Fitting a nanobody to a helical face of ribonuclease P protein

This site on the ribonuclease P protein component from Pseudomonadota poses a problem of mixed chemistry. Alanines and leucines on its helices lie among acidic and other polar side chains, so a binder has to cover nonpolar surface while leaving nearby charges either paired or in water.

Target sequence: MPTVLTKRTDFLAANKGLRNARPGFVLLTRPNDGEGVRYGITVTKKIGNAVVRNRMKRRFRELLRAALPEGGLANHDHVLIGRSGGVERDYSTMAEELHAALARAKEGNGDTGRGRRPRRGNKRK

Starting nanobody (VHH): QLQLVESGGGLVQAGGSMRLSCAASRNIILYSMGWHRQAPGKQRELVAKIEFRSPEYADSVKGRFTISRDNTKNTVYLQMNSLKVEDTAVYYCAALMLITGRSYWGQGTQVTVSS

The two are predicted to dock like this:
């Protein structure tokens, strides 16, 4: 089972990672420091009342549990941020969308194009 | 390690029907699930597969066989109607993890169609 993120600083760090948005969620992925496959879920009060938000969190948890044990990015944090389009969105449709978002993340691609800054010690373009 | 267990095989007369089931040991929503078969002396061939809600069938079974999945039960079914003697084979459940490309296979269940 992937480790659950609990620290605010890890959620803030994920916001600096690759972004892949879908109608029901935003997938954020970032490398961590050799800490394996980890995940977090953020559902803000903009989404709805506590009943609505808790349902969305449960559905996201189930999606991540299906995807990450085998298909997570090694040594990455994976955060799903809830969007209003996900409140009543079909579970199988969201699973298909998460698969596509993870495929893009594995290629190093995000919503901002190539998605990665150079990471080597030398400057390269 | 996804484990797959087939059931529902047996003996049936030509023209009859049979339903195969494949129980998976975990959530299959992100797997392409399928059925393959191998008759004596022949190569294993794809019969049907389903990826999300999109089924595909071999030409030899179109209109007679239906693949379906119940993701809440982690189970895939093959409904086989209008069975023919040439459908006699060992039927295997297969899964392809869509994210990793890794394949998993069941042990197979015998289907025998008699005239």
């Amino acid at each position: 089972m992937p480790t659950v993120l609990t620290k605010r600083t890890d959620f803030l760090a994920a916001n600096k990672g690759l972004r892949n948005a879908r109608p029901g969620f935003v997938l954020l992925t970032r490398p961590n420091d050799g800490e394996g496959v980890r995940y977090g879920i953020t559902v803000t009060k903009k989404i709805g009342n506590a009943v609505v938000r808790n349902r969305m969190k449960r559905r996201f948890r189930e999606l991540l549990r299906a995807a990450l044990p085998e298909g997570g990015l090694a040594n990455h944090d994976h955060v799903l941020i809830g969007r209003s389009g996900g409140v009543e969105r079909d579970y199988s449709t969201m699973a298909e969308e998460l698969h596509a978002a993870l495929a893009r993340a594995k290629e190093g691609n995000g919503d901002t194009g190539r998605g990665r800054r150079p990471r080597r010690g030398n400057k390269r373009k | 390690q996804l484990q797959l267990v087939e059931s529902g095989g047996g003996l049936v007369q030509a023209g009859g029907s049979m339903r195969l089931s494949c129980a998976a040991s975990r959530n299959i929503i992100l797997y392409s699930m399928g059925w393959h078969r191998q008759a004596p002396g022949k190569q294993r061939e794809l019969v049907a597969k389903i990826e999300f809600r999109s089924p595909e069938y071999a030409d030899s079974v179109k209109g007679r066989f239906t693949i379906s999945r119940d993701n809440t039960k982690n189970t895939v079914y093959l409904q086989m109607n209008s069975l023919k003697v040439e459908d006699t084979a060992v039927y295997y459940c297969a899964a392809l993890m869509l994210i990793t490309g890794r394949s998993y296979w069941g042990q197979g269940t015998q289907v025998t169609v008699s005239s």

Every structure and outcome here comes from computation, with nothing measured at the bench. Numbering runs sequentially along each chain, without an antibody scheme. All edits are to the nanobody, and each design is compared with the baseline, the best design up to that point.

The first design makes Y104H in CDR3, and predicted binding is about the same. Histidine keeps the hydrogen bond that tyrosine makes to target Glu70, so either polar ring seems to serve. The baseline keeps Tyr104.

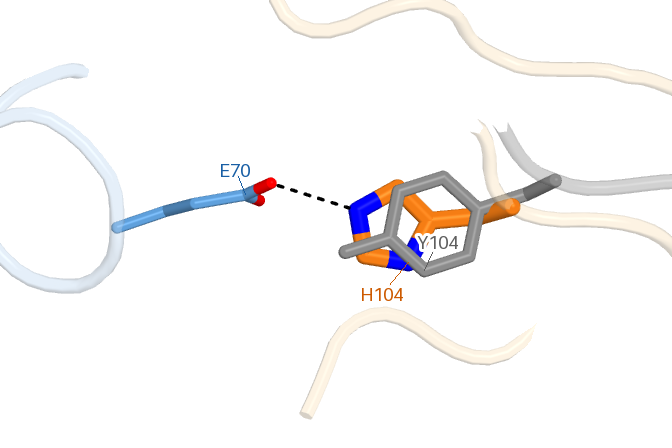
Y104H beside target Glu70, with the old side chain gray, the new one orange and the target blue. Dashes in these pictures mark polar contacts in a single prediction; a bond that most other predictions lack is treated as absent in the text.

Pairing Y31V in CDR1 with Y104F makes predicted binding much weaker. Both tyrosines hydrogen-bond to target Glu70, which neither new side chain can do. That loss may be the cause, but the complex cannot be modelled reliably and neither edit is isolated.

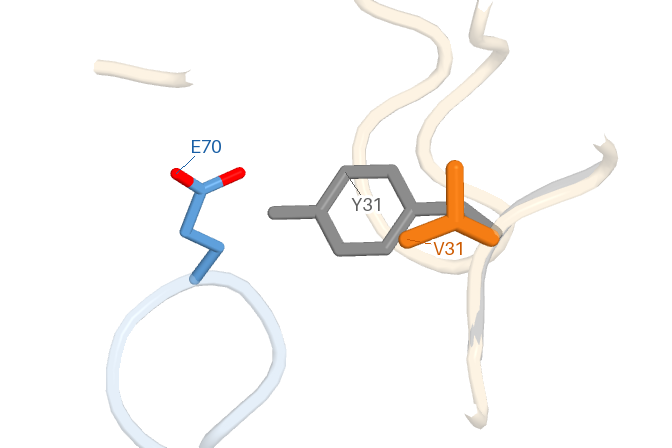
Y31V shown with target Glu70.

With I99W in CDR3, predicted binding is weaker. Isoleucine rests against target Ala67, Gly71 and Lys106, while tryptophan leaves Ala67 and adds Glu70, His99, Leu102 and Ala103. Other contacts appear too, but binder Leu30 loses target Ala95, and binder Tyr31 and Tyr104 lose their hydrogen bonds to Glu70. In this setting, fitting the large ring may cost more than it returns.

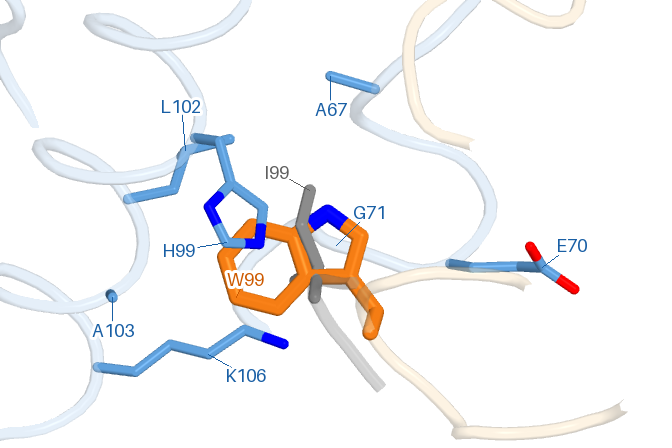
I99W among target Ala67, Glu70, Gly71, His99, Leu102, Ala103 and Lys106.

The CDR1 edit L30D weakens predicted binding sharply. Leucine covers target Ala66, Ala67 and Ala95, whereas the aspartate design has no dependable placement. A carboxylate would probably shed water here without finding a partner among the methyl groups.

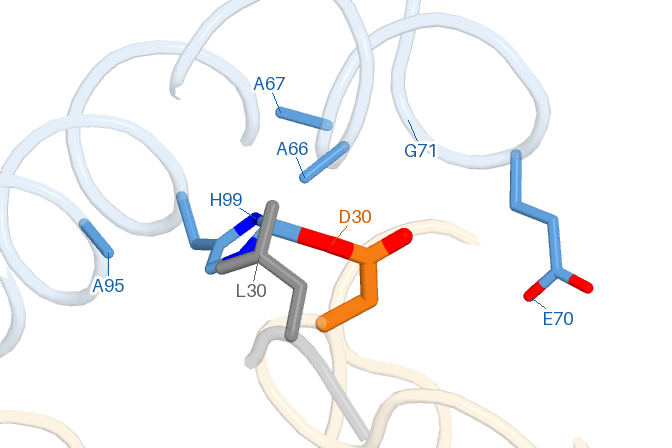
L30D near target Ala66, Ala67, Ala95 and His99.

Next come F52W and R53Y in CDR2, and predicted binding is far weaker. In the baseline, Phe52 lies against target Ala95 and Glu96, while Arg53 forms a salt bridge to Asp90 and a hydrogen bond to Thr93. The new arrangement is uncertain, so added bulk, lost charge or both could be responsible.

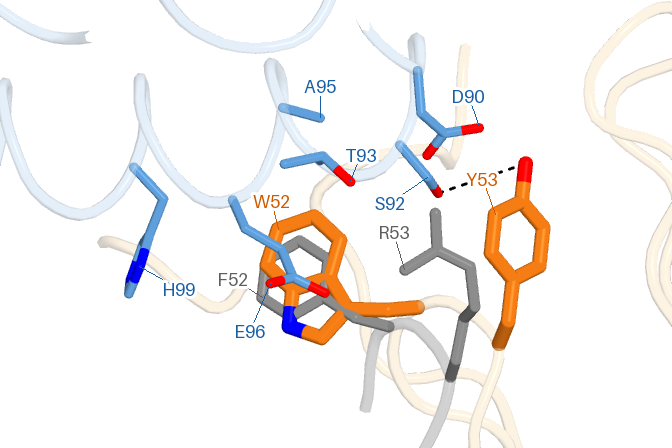
F52W and R53Y with target Asp90, Thr93, Ala95 and Glu96.

L98Y in CDR3 gives much weaker predicted binding. The binder's leucine touches target His99, and no trustworthy pose emerges with tyrosine. Its longer, hydroxyl-tipped side chain may fit poorly, though the contacts cannot show this.

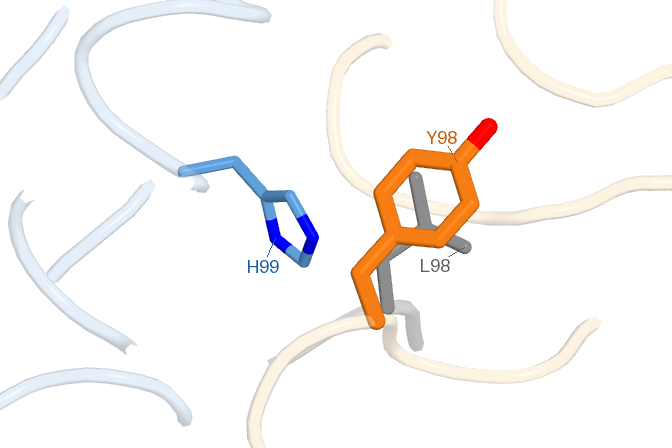
L98Y beside target His99.

Combining F52V with the CDR3 edit T100S leaves predicted binding far weaker. Both side chains shrink, one facing target Ala95 and Glu96 and the other Glu70. Losing the broad aromatic surface is a plausible cause, but there is no reliable structure to check it against.

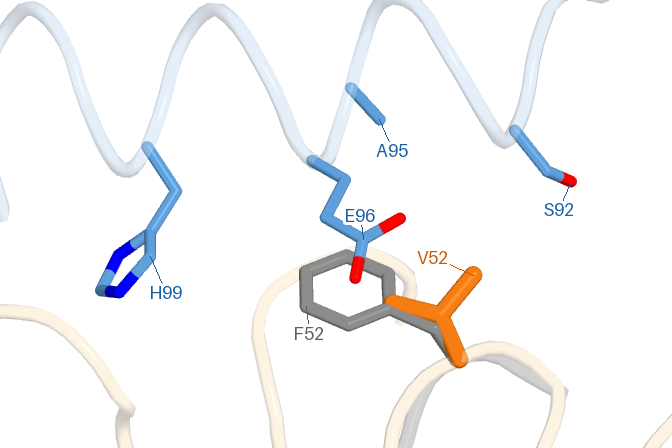
F52V with target Ser92, Ala95, Glu96 and His99.

Combining L30M with T100S makes predicted binding stronger. Methionine keeps leucine's alanine contacts and extends to target Leu98 and His99, while serine still touches Glu70. Binder Phe52 gains target His99 and binder Arg53 gains Ser92, although binder Arg26 loses its salt bridge to Glu70. Fuller coverage of the nonpolar patch may explain the gain, but the edits are not separated. Both enter the baseline.

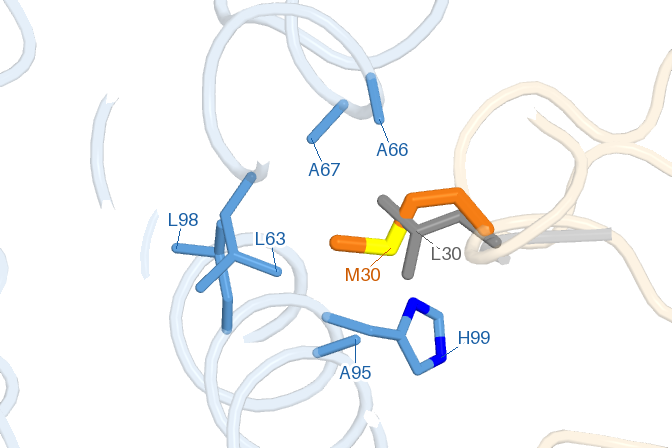
L30M among target Leu63, Ala66, Ala67, Ala95, Leu98 and His99.

With M30F and R53K, predicted binding strengthens again. Phenylalanine holds methionine's contacts and also reaches target Leu63. Lysine preserves arginine's salt bridge to Asp90 and its contact with Ser92. A flat ring seems well suited to the space above short alanine side chains, though the credit belongs to the pair, and both are carried forward.

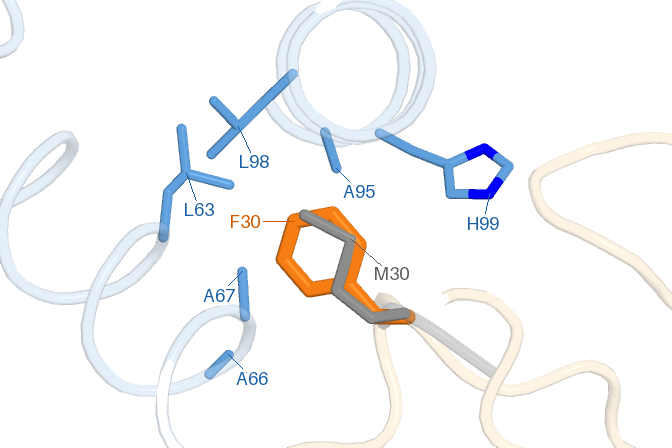
M30F with target Leu63, Ala66, Ala67, Ala95, Leu98 and His99.

The design carrying F30I and K53E has much weaker predicted binding. It swaps the ring for a shorter, branched side chain and puts a negative charge where lysine pairs with target Asp90. Either could hurt, and the nanobody's position is too uncertain to tell them apart.

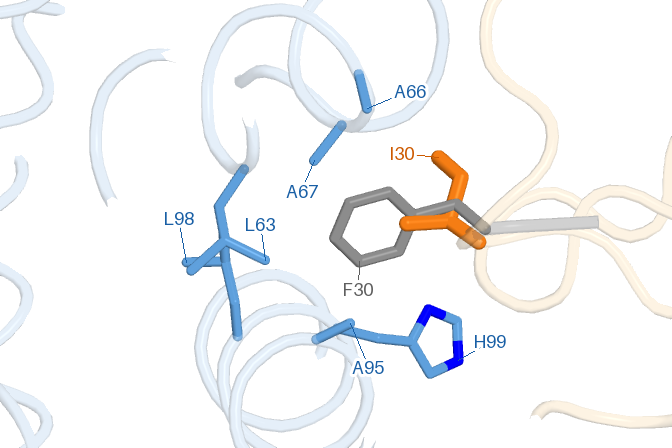
F30I near target Leu63, Ala66, Ala67 and Ala95.

F52K alone weakens predicted binding greatly. Lysine forms a salt bridge to target Glu96 but gives up the ring's contacts with Ala95 and His99, and neighbouring binder Lys53 loses Asp90 and Ser92. A new charge pair apparently cannot replace aromatic packing that may also position the loop.

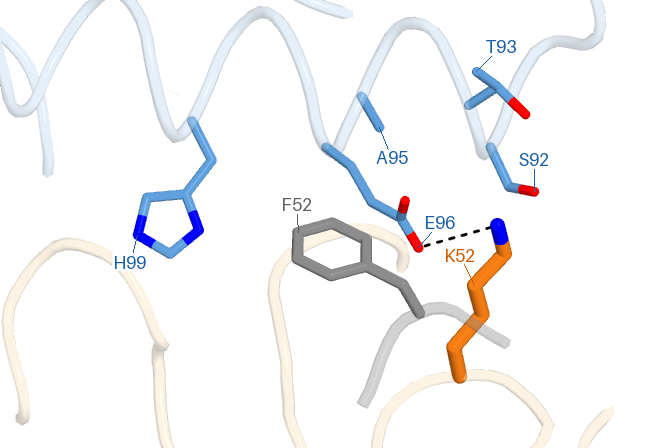
F52K with target Ser92, Thr93, Ala95, Glu96 and His99.

After S100G, predicted binding is essentially unchanged. Glycine only grazes target Glu70, where serine makes contact, and binder Ile99 loses Ala67. This suggests that the side chain at 100 contributes little. Serine stays.

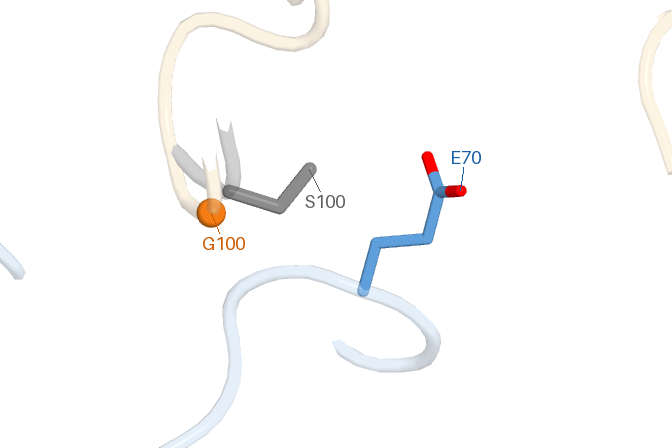
S100G beside target Glu70.

I99L yields stronger predicted binding. Leucine retains the contacts isoleucine has in this baseline with target Ala67, Gly71 and His99, and adds Leu102 and a backbone hydrogen bond to Lys106. The two residues are the same size, so moving the branch away from the backbone probably improves the fit. Leu99 joins the baseline.

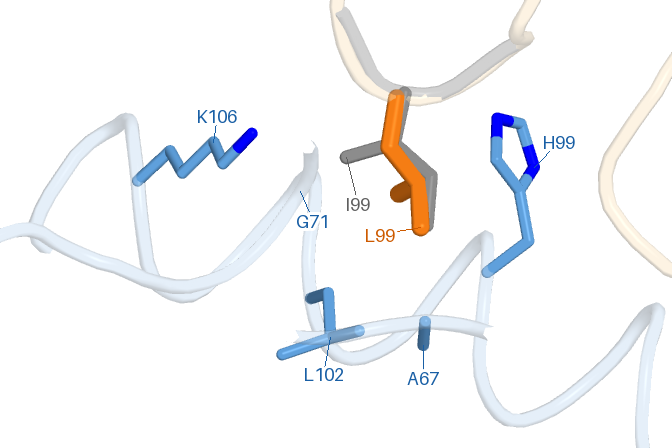
I99L among target Ala67, Gly71, His99, Leu102 and Lys106.

E56D in CDR2 together with S100T leaves predicted binding about level. Neither acid at 56 has a lasting contact with the target, and threonine touches target Glu70 as serine does. Neither edit is kept.

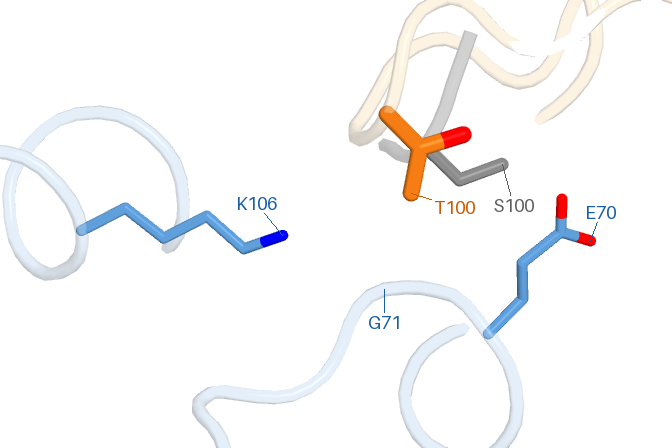
S100T with target Glu70, Gly71 and Lys106.

With K53R and L99T, predicted binding is far weaker. Arginine pairs with target Glu96 instead of Asp90 and hydrogen-bonds to Thr93. Threonine keeps Gly71 and bonds to the Glu70 backbone, but loses Ala67, His99, Leu102 and Lys106. Binder Phe30 and Ser100 also lose contacts. Since earlier baselines accommodate arginine, the small polar residue at 99 is the likelier cause, though it is not tested alone.

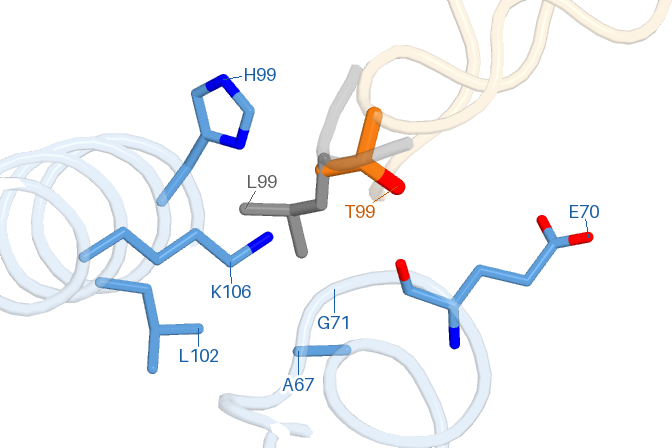
L99T near target Ala67, Glu70, Gly71, His99, Leu102 and Lys106.

L99W makes predicted binding stronger and is carried forward. Tryptophan keeps target Ala67, Gly71, His99 and Leu102 and adds Glu70, while the binder's framework Asn71 gains a hydrogen bond to Ser92. Losses include the backbone bond to Lys106, binder Tyr31's bond to Glu70 and binder Phe30's contact with target Leu98. Unlike in the earlier I99W design, the ring retains Ala67 and binder residue 30 retains Ala95. The intervening edits at 30, 53 and 100 may therefore change how well tryptophan fits.

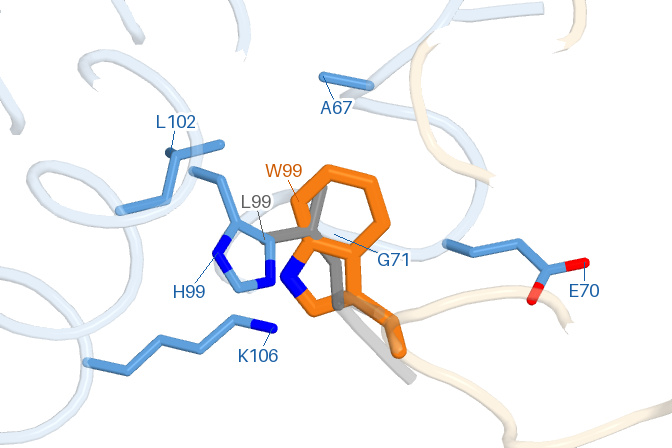
L99W among target Ala67, Glu70, Gly71, His99, Leu102 and Lys106.

L98F makes no appreciable difference to predicted binding. Phenylalanine meets target His99 as leucine does, and leucine stays. Tolerance of this ring hints that tyrosine's hydroxyl is the trouble in L98Y, although that design has a different baseline.

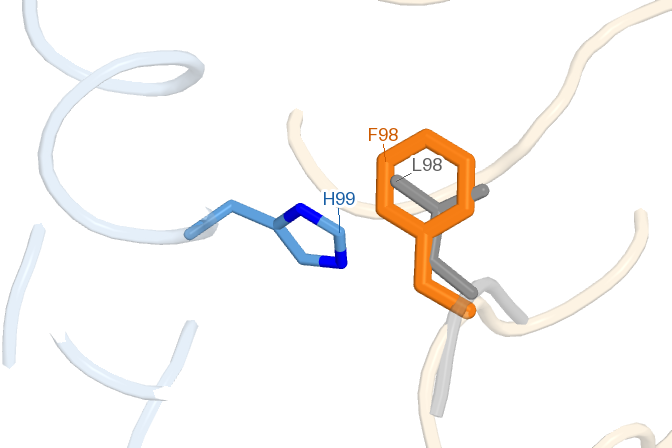
L98F beside target His99.

The best design overall carries L30F, R53K, I99W and T100S relative to the start. Its predicted binding is far stronger, and its interface is modelled with confidence.

Final sequence: QLQLVESGGGLVQAGGSMRLSCAASRNIIFYSMGWHRQAPGKQRELVAKIEFKSPEYADSVKGRFTISRDNTKNTVYLQMNSLKVEDTAVYYCAALMLWSGRSYWGQGTQVTVSS

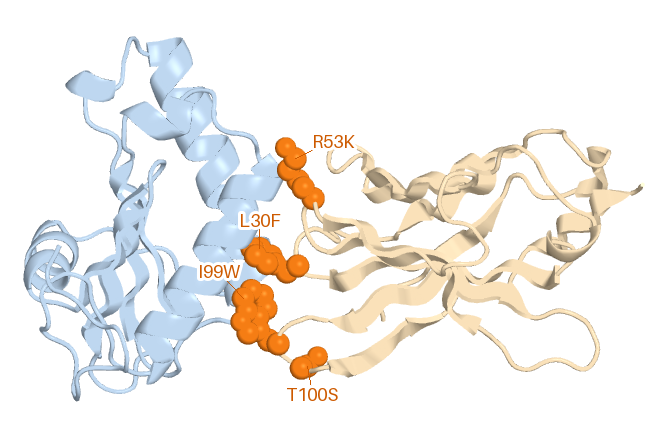
The final complex, with the target pale blue, the nanobody pale orange and the changed side chains as orange spheres.

For this target, the predictions favor broad nonpolar side chains at binder positions 30, 52 and 99. Phe30 covers the patch formed by target Leu63, Ala66, Ala67 and Ala95, and Phe52 lies over Ala95, Glu96 and His99. Position 99 spans target Ala67 to Leu102, where leucine does well and tryptophan does better once the other retained edits are present. Beside this core, the favored designs keep a positive residue at 53 near target Asp90 and leucine or phenylalanine at 98 against His99. Position 100 accepts several small residues.

The predictions argue against aspartate at 30, lysine at 52 and, at least in the starting design, tyrosine at 98. With less certainty, because the evidence comes from paired edits, they also discourage replacing the positive charge at 53, putting a small polar residue at 99, or removing the hydrogen-bonding groups at 31 and 104 together.